Target, an ASCH domain-containing protein: MIHELKLQPAPFNAITAGTKGIECRLYDEKRQQIQLGDTLIFKRNPELEQTISAEVIGLLRYPTFSALFADFSPQMFGGESVEALEKLIYSFYSKEDEAKFGVLGIRIRLVD

Starting antibody Fv (VH and VL, each numbered sequentially): VH: QITLKESGPTLVKPTQTLTLTCTFSGFSPNLKHMIFSWIRQPPGKALEWLASILNSDAADYNPSLKSRLTVTKDTSKNQVVLTMTNMDPVDTATYYCARTIIDVFYYWGQGTLVTVSS VL: DIQMTQSPSSLSTSVGDRVTITCRASQDINDDLAWYQQKPGKAPKLLIYDATTLQSGVASRFSGSGSGTDFTFTISSLQPEDVATYFCQQSYIQPLTFGQGTKLEIK

This is the structural model for those sequences.
């Protein structure tokens, strides 16, 4: 299955550089469709012209983003610190939705 | 800019296999990461998504039609090809190919009407 | 599968009037909704994606609003060239599905 995901420039560049290995999202019904071996196409905001192709190699379920961020180095998410990651992620997602759906960490491997 | 054009037969008999080709043109340095879709519209009815393809190893199909559909993509020929088996009169529709970005159809071909009749 | 229901099925109004078309999803689709215009004998044209974002080159009289299950498409001042059928489409989960369309005519 093919999944296209938008990324801000910093996390996009971190995937290109090989330092970001985990993307995270709410585990809503849309993200529940992601399976191991699926194809991800990351698109760089705002133009959506630059792309990265990746394969899903791991699916990590967490109750909160903070719990996910605690288990890995911040660089694995493309961030400088847990505090910076939390500030960014909660600009996109509410605590109410986090409680409702939980969190999905998506481990990726780049595909040429 | 990418342009799209559907080609293939306009009349098909019941039980035959339909093969449609979408030819895309225009300069793009990232064709291998482009997703193309097939969508059909029966006369007077809603559009129906059939399939989306990134490459030969990564394609998604409408589950209701998956057993009858195959899509291939050849970037060296600038083509996406739809094959649909066991055609029936209810499959009479205009068939479109489209450039797809995040499951939205940004650019469409002009469409080709396929009539399935004895 | 997510069913998309449009209202009204057809609409006849005057040049300069405000036009409102609604689309309802059978489940929450967040903002993953697109609007298309289709003129007779032509392919659909994307007008709006992500419920509210206007596609490049689309006139500012077109707008979209809503989230979740209830969505609205608006033409602020109808022009003669806006005679068409309008469709919504959910981009939330596959299979991707479309509304049945709303035919817009000028009196």
């Amino acid at each position: 299955m093919i999944h296209e995901l938008k990324l801000q420039p910093a996390p996009f560049n971190a995937i290109t550089a090989g330092t970001k290995g985990i993307e995270c999202r709410l585990y809503d019904e849309k993200r529940q469709q992601i399976q191991l071996g699926d194809t991800l196409i990351f698109k760089r905001n705002p133009e959506l012209e630059q792309t990265i192709s990746a394969e899903v190699i791991g699916l990590l379920r967490y109750p909160t983003f903070s719990a996910l961020f605690a288990d890995f180095s911040p660089q694995m998410f493309g961030g400088e610190s847990v505090e910076a990651l939390e500030k960014l992620i909660y600009s996109f997602y509410s605590k109410e939705d986090e409680a409702k759906f939980g969190v999905l960490g998506i481990r990726i491997r780049l595909v040429d | 800019q990418i342009t799209l054009k559907e080609s293939g037969p306009t009349l098909v008999k019941p039980t035959q296999t339909l093969t449609l080709t979408c030819t895309f043109s225009g300069f793009s340095p990232n064709l291998k990461h482009m997703i193309f879709s097939w969508i059909r519209q029966p006369p007077g009815k809603a559009l129906e998504w059939l399939a989306s393809i990134l490459n030969s190893d990564a394609a998604d199909y409408n589950p209701s039609l998956k057993s009858r559909l195959t899509v291939t993509k050849d970037t060296s020929k600038n083509q996406v090809v739809l094959t649909m088996t066991n055609m029936d009169p209810v499959d009479t529709a205009t068939y479109y190919c489209a450039r797809t970005i995040i499951d939205v159809f940004y650019y469409w071909g002009q469409g080709t009407l396929v009539t399935v009749s004895s | 599968d997510i069913q998309m229901t449009q209202s009204p099925s057809s609409l006849s109004t005057s040049v300069g009037d405000r036009v409102t078309i609604t689309c309802r999803a059978s489940q929450d689709i967040n903002d993953d909704l697109a609007w298309y215009q289709q003129k007779p004998g032509k392919a659909p044209k994307l007008l709006i994606y992500d419920a509210t974002t206007l596609q490049s080159g689309v006139a500012s009289r077109f707008s979209g609003s809503g989230s979740g299950t209830d969505f609205t498409f608006t033409i602020s001042s109808l022009q003669p060239e806006d005679v068409a059928t309008y469709f919504c489409q959910q981009s939330y989960i596959q299979p991707l599905t479309f509304g049945q369309g709303t035919k817009l005519e000028i009196k």

All structures and binding effects here were computed rather than measured, and may be mistaken.

## VH A58K

VH Ala58, in CDR-H2, rested against target Ile2. Lysine was predicted to improve binding, and this variant became the parent. Lys58 kept the Ile2 contact and also reached target Thr39, forming a hydrogen bond. Its length and polar tip probably let it engage more of the target's strands.

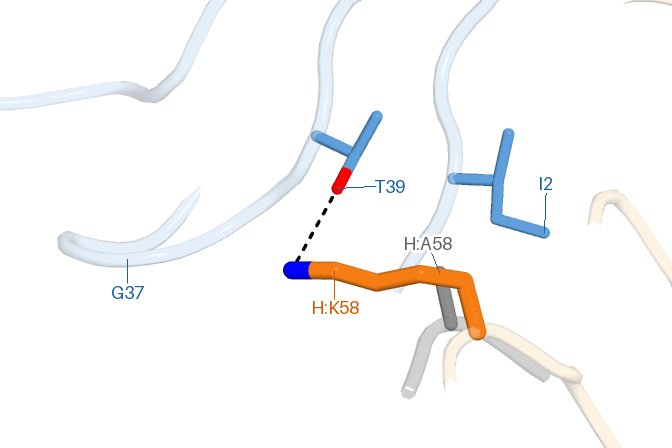
VH A58K beside target Ile2, Gly37 and Thr39, with the old side chain gray, the new one orange and target residues blue. Dashes in these pictures mark polar contacts in a single prediction; some don't hold up in repeat predictions, and the text doesn't count them.

## VH D103L

VH Asp103, in CDR-H3, only grazed target Glu4. The mutation was predicted to be deleterious and was dropped. Leu103 made a backbone hydrogen bond to Glu4, but VH Asn30 and His33 lost their hold on target Thr51, which may have outweighed that gain.

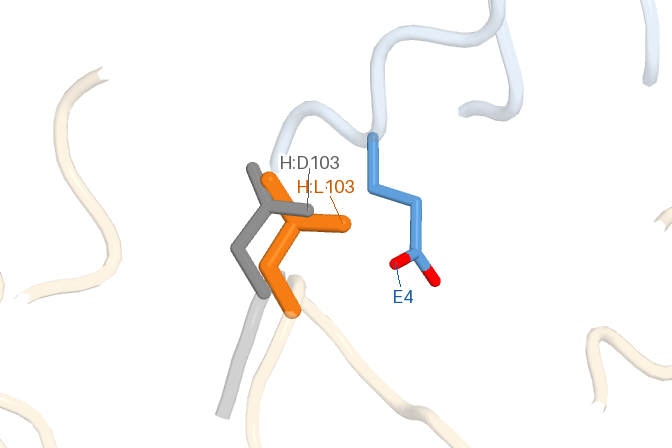
VH D103L beside target Glu4.

## VH L54V + D60Q

In CDR-H2, Leu54 lay against target Ile2 and Ile41, while Asp60 touched target Met1 and Ile2 and hydrogen-bonded to the Ile2 backbone. The pair was predicted to impair binding. Val54 kept both isoleucine contacts, whereas Gln60 lost the hydrogen bond and most of its packing, and some CDR-H3 and CDR-L3 contacts disappeared. This suggested trouble at position 60, although neither mutation was tested alone.

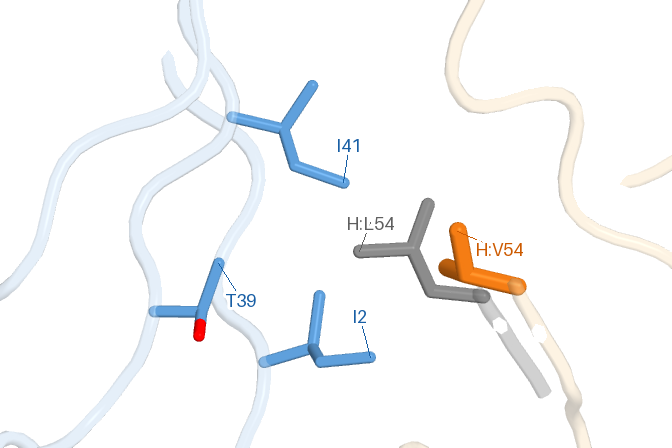
VH L54V beside target Ile2, Thr39 and Ile41.

## VH D60M + VL S91E

VH Asp60 held the target Ile2 backbone, and VL Ser91, in CDR-L3, brushed target Lys30. Replacing both was predicted to be strongly deleterious. No reliable complex emerged. Methionine cannot reproduce aspartate's hydrogen bonding, but its effect could not be separated from that of the glutamate.

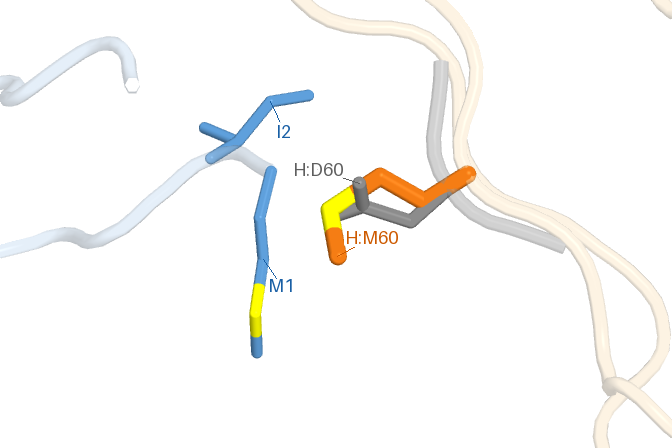
VH D60M overlaid on the parent's pose, beside target Met1 and Ile2.

## VL Y92A

VL Tyr92, in CDR-L3, lay across target Glu29 and Lys30 and hydrogen-bonded to their backbone. Alanine was predicted to impair binding. It made only a backbone hydrogen bond to target Gln33, and CDR-H1 lost contacts with target Thr51. A methyl group was probably too small to replace the ring and its hydroxyl.

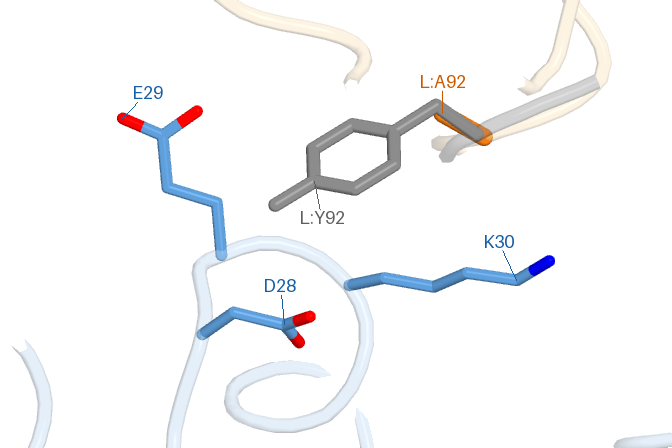
VL Y92A beside target Asp28, Glu29 and Lys30.

## VL Y92R

The same tyrosine over target Glu29 and Lys30 was changed to arginine. This was predicted to impair binding severely, and the binder could not be placed with confidence. Together with the alanine result, this suggested a need for tyrosine's particular shape and bonding. Positive charge near Lys30 may have added a penalty.

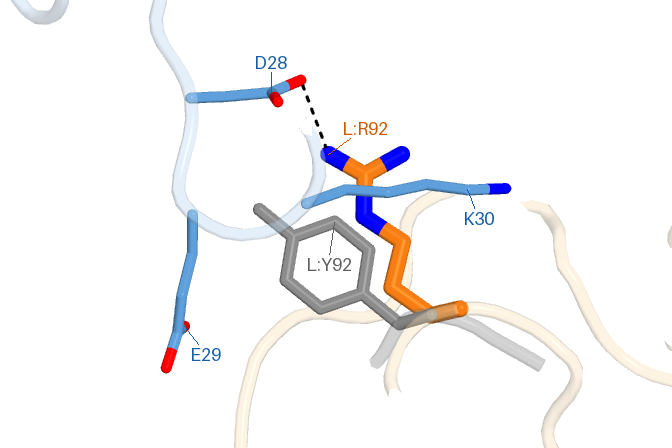
VL Y92R beside target Asp28, Glu29 and Lys30.

## VH D60Y

VH Asp60, the partner of target Met1 and Ile2, was mutated alone. Tyrosine was predicted to be strongly deleterious and gave no dependable structure. As with the glutamine and methionine variants, a plausible reading was that the target's N-terminus suited a short, acidic hydrogen-bond acceptor.

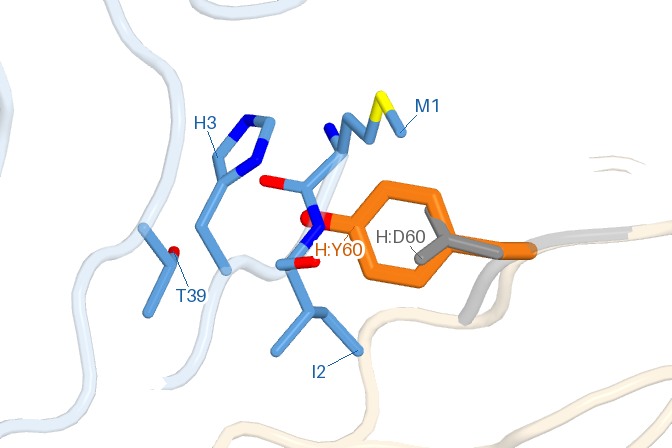
VH D60Y overlaid on the parent's pose, beside target Met1, Ile2, His3 and Thr39.

## VH I35H

VH Ile35, in CDR-H1, sat against target Glu4. Histidine was predicted to impair binding greatly. The model was too uncertain to show new contacts, but a polar ring may have fitted poorly in space filled by a branched aliphatic side chain.

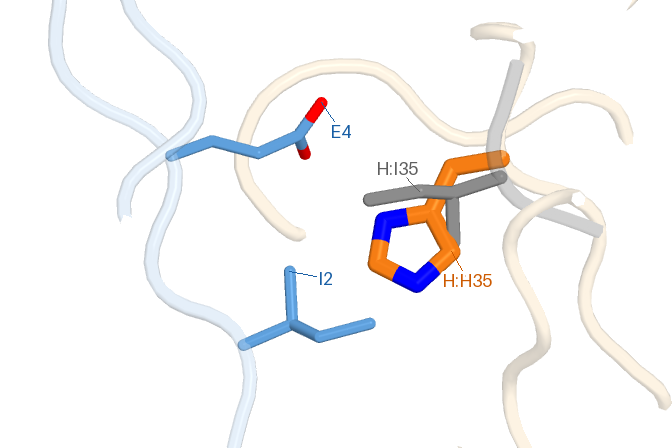
VH I35H beside target Ile2 and Glu4.

## VH L54W + VL S91E

VH Leu54 contacted target Ile2 and Ile41, and VL Ser91 scarcely reached target Lys30. The combination was predicted to be highly deleterious, leaving the binding geometry unresolved. Tryptophan may have crowded the isoleucines, but both variants containing S91E fared badly, so either mutation could have been responsible.

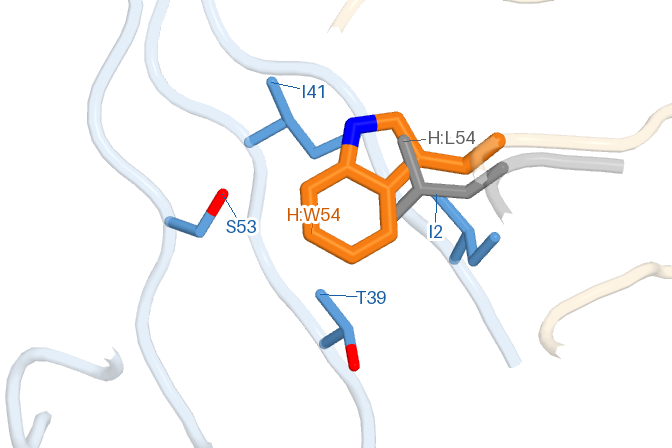
VH L54W beside target Ile2, Thr39, Ile41 and Ser53.

## VH N30T

VH Asn30, in CDR-H1, hydrogen-bonded to target Thr51. Threonine was predicted to be beneficial and joined A58K in the parent. Thr30 had no stable target contact, but its neighbors gained some: VH Leu31 met target Glu49, the VH Lys32 backbone bonded to Thr51, and VH His33 reached target Ile41. The benefit was probably indirect, arising from how the loop settled.

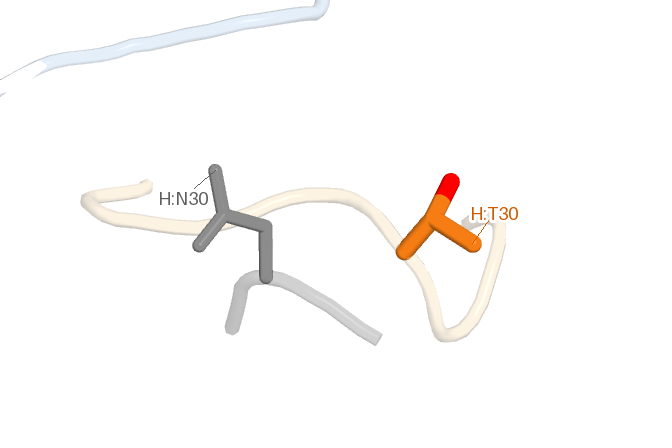
VH N30T with the earlier binder overlaid on the new pose and no target residue near enough to draw.

## VH N55D + I102F

VH Asn55, in CDR-H2, had no lasting target contact. VH Ile102, in CDR-H3, touched target Glu4, Lys6 and Lys43, and its backbone hydrogen-bonded to Glu4. Together the mutations were predicted to impair binding severely. Without a trustworthy complex, contacts could not show whether the added charge or the larger ring was responsible.

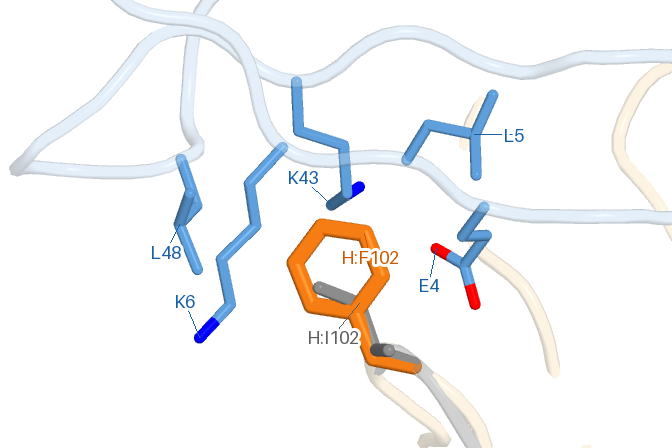
VH I102F overlaid on the parent's pose, beside target Glu4, Leu5, Lys6, Lys43 and Leu48.

## VH I102F + Y106H

VH Ile102, against target Glu4, Lys6 and Lys43, was now mutated alongside VH Tyr106, which made no consistent target contact. This pair was predicted to improve binding, and both mutations entered the parent. Phe102 kept isoleucine's contacts and added target Leu5, while His106 stayed out of the interface. VH Ile101 lost target Lys43, and the salt bridge from VL Asp50 to target Lys6 disappeared.

Broader packing by the ring may have offset those losses, although neither mutation could be credited alone. The result also pointed to N55D as the likelier problem in the preceding variant.

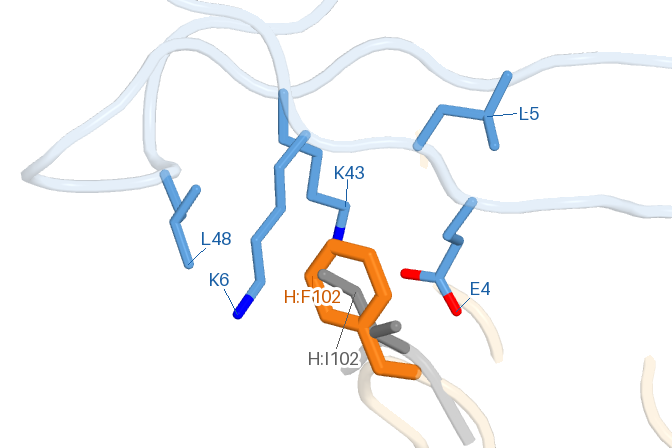
VH I102F beside target Glu4, Leu5, Lys6, Lys43 and Leu48.

## VH H33S + F102Y

VH His33 contacted target Ile41, Thr51, Ile52 and Ser53, with hydrogen bonds to Thr51 and Asp112. VH Phe102 covered target Glu4, Leu5, Lys6 and Lys43. The double mutation was predicted to be strongly deleterious and yielded no reliable pose. Serine probably could not span histidine's site, and the tyrosine hydroxyl may have lacked room, but these effects were not separated.

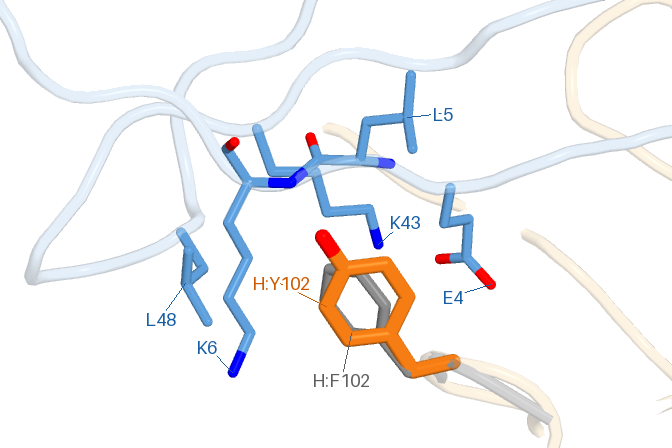
VH F102Y overlaid on the parent's pose, beside target Glu4, Leu5, Lys6, Lys43 and Leu48.

## VH A59L

VH Ala59, in CDR-H2, made only glancing contact with target Ile2. Leucine was predicted to impair binding greatly. It found no steady partner, the binder shifted, and VH Lys32 and His33 lost their hydrogen bonds to target Thr51. His33 also left target Ile41. Extra bulk between VH Lys58 and Asp60 may have disturbed how the domain sat.

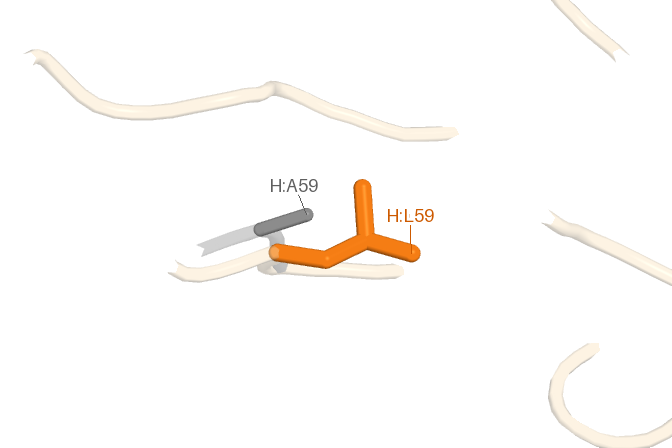
VH A59L with the parent overlaid on the new pose and no target residue near enough to draw.

## VH H33D + L54Y

VH His33 spanned target Ile41, Thr51 to Ser53 and Asp112, while VH Leu54 touched target Ile2 and Ile41. Changing both was predicted to be highly deleterious. Tyr54 kept leucine's contacts, added target Thr39 and hydrogen-bonded to Ser53, but Asp33 retained only a Thr51 hydrogen bond. VH Lys32 and Lys58 also lost hydrogen bonds. Loss of the histidine ring would fit the H33S result too, though bulk at position 54 remained a possible cause.

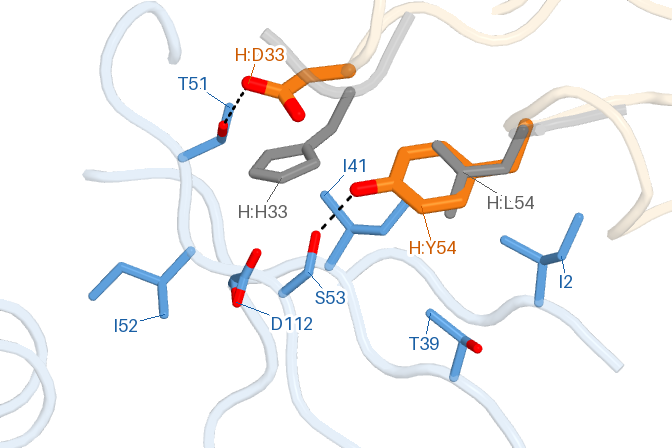
VH H33D + L54Y beside target Ile2, Thr39, Ile41, Thr51, Ile52, Ser53 and Asp112.

## VH K58Y

In this parent, VH Lys58 lay along target Ile2 and Thr39 and hydrogen-bonded to the target Gly37 backbone. Tyrosine was predicted to impair binding severely. It preserved the packing but lost the Gly37 bond, and the bond between VH Lys32 and target Thr51 also went. Since lysine outranked alanine as well, its flexible reach and hydrogen-bonding amine probably mattered beyond packing alone.

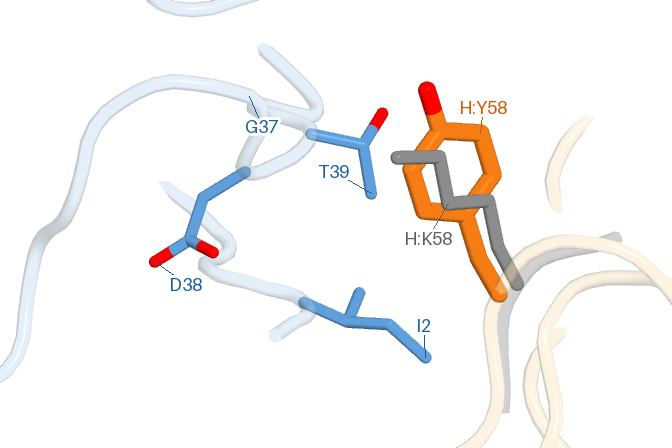
VH K58Y beside target Ile2, Gly37, Asp38 and Thr39.

## Final design and target preferences

The best variant carried VH N30T + A58K + I102F + Y106H with VL unchanged, and was predicted to bind far better than the starting design.

Final sequence: VH: QITLKESGPTLVKPTQTLTLTCTFSGFSPTLKHMIFSWIRQPPGKALEWLASILNSDKADYNPSLKSRLTVTKDTSKNQVVLTMTNMDPVDTATYYCARTIFDVFHYWGQGTLVTVSS VL: DIQMTQSPSSLSTSVGDRVTITCRASQDINDDLAWYQQKPGKAPKLLIYDATTLQSGVASRFSGSGSGTDFTFTISSLQPEDVATYFCQQSYIQPLTFGQGTKLEIK

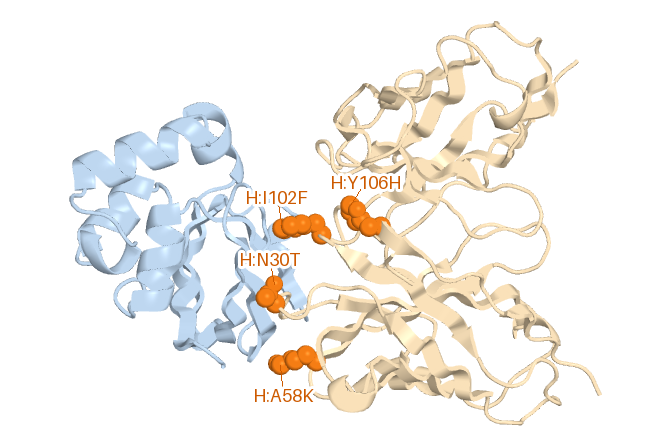
The final complex, with the target pale blue, the binder pale orange and side chains that differ from the start as orange spheres.

The predictions favored a VH that combined close packing on the target's strands with hydrogen bonds to its backbone. In CDR-H2, this meant a long donor, Lys58, near target Gly37 and Thr39, a short acceptor, Asp60, at target Met1 and Ile2, and a medium aliphatic residue, Leu54, over target Ile2 and Ile41. In CDR-H1, they favored Thr30 supporting the loop, the His33 ring along target Thr51 to Ser53, and aliphatic Ile35 against target Glu4. In CDR-H3, hydrophobic Phe102 over target Glu4 to Lys6 and Lys43 was favored in company with His106. The preferences at VH 33, 54 and 102 rested only on paired mutations. In VL, the predictions favored aromatic Tyr92 across target Glu29 and Lys30, which were also held by the untested VL Gln27 and Asp32, respectively.

The predictions argued against replacing VH Asp60 or VL Tyr92, and against histidine at VH 35, tyrosine at VH 58 and leucine at VH 59 or 103. VL S91E and VH N55D appeared only in unfavorable pairs. A new local contact was generally not enough when CDR-H1 lost part of its hold on target Thr51.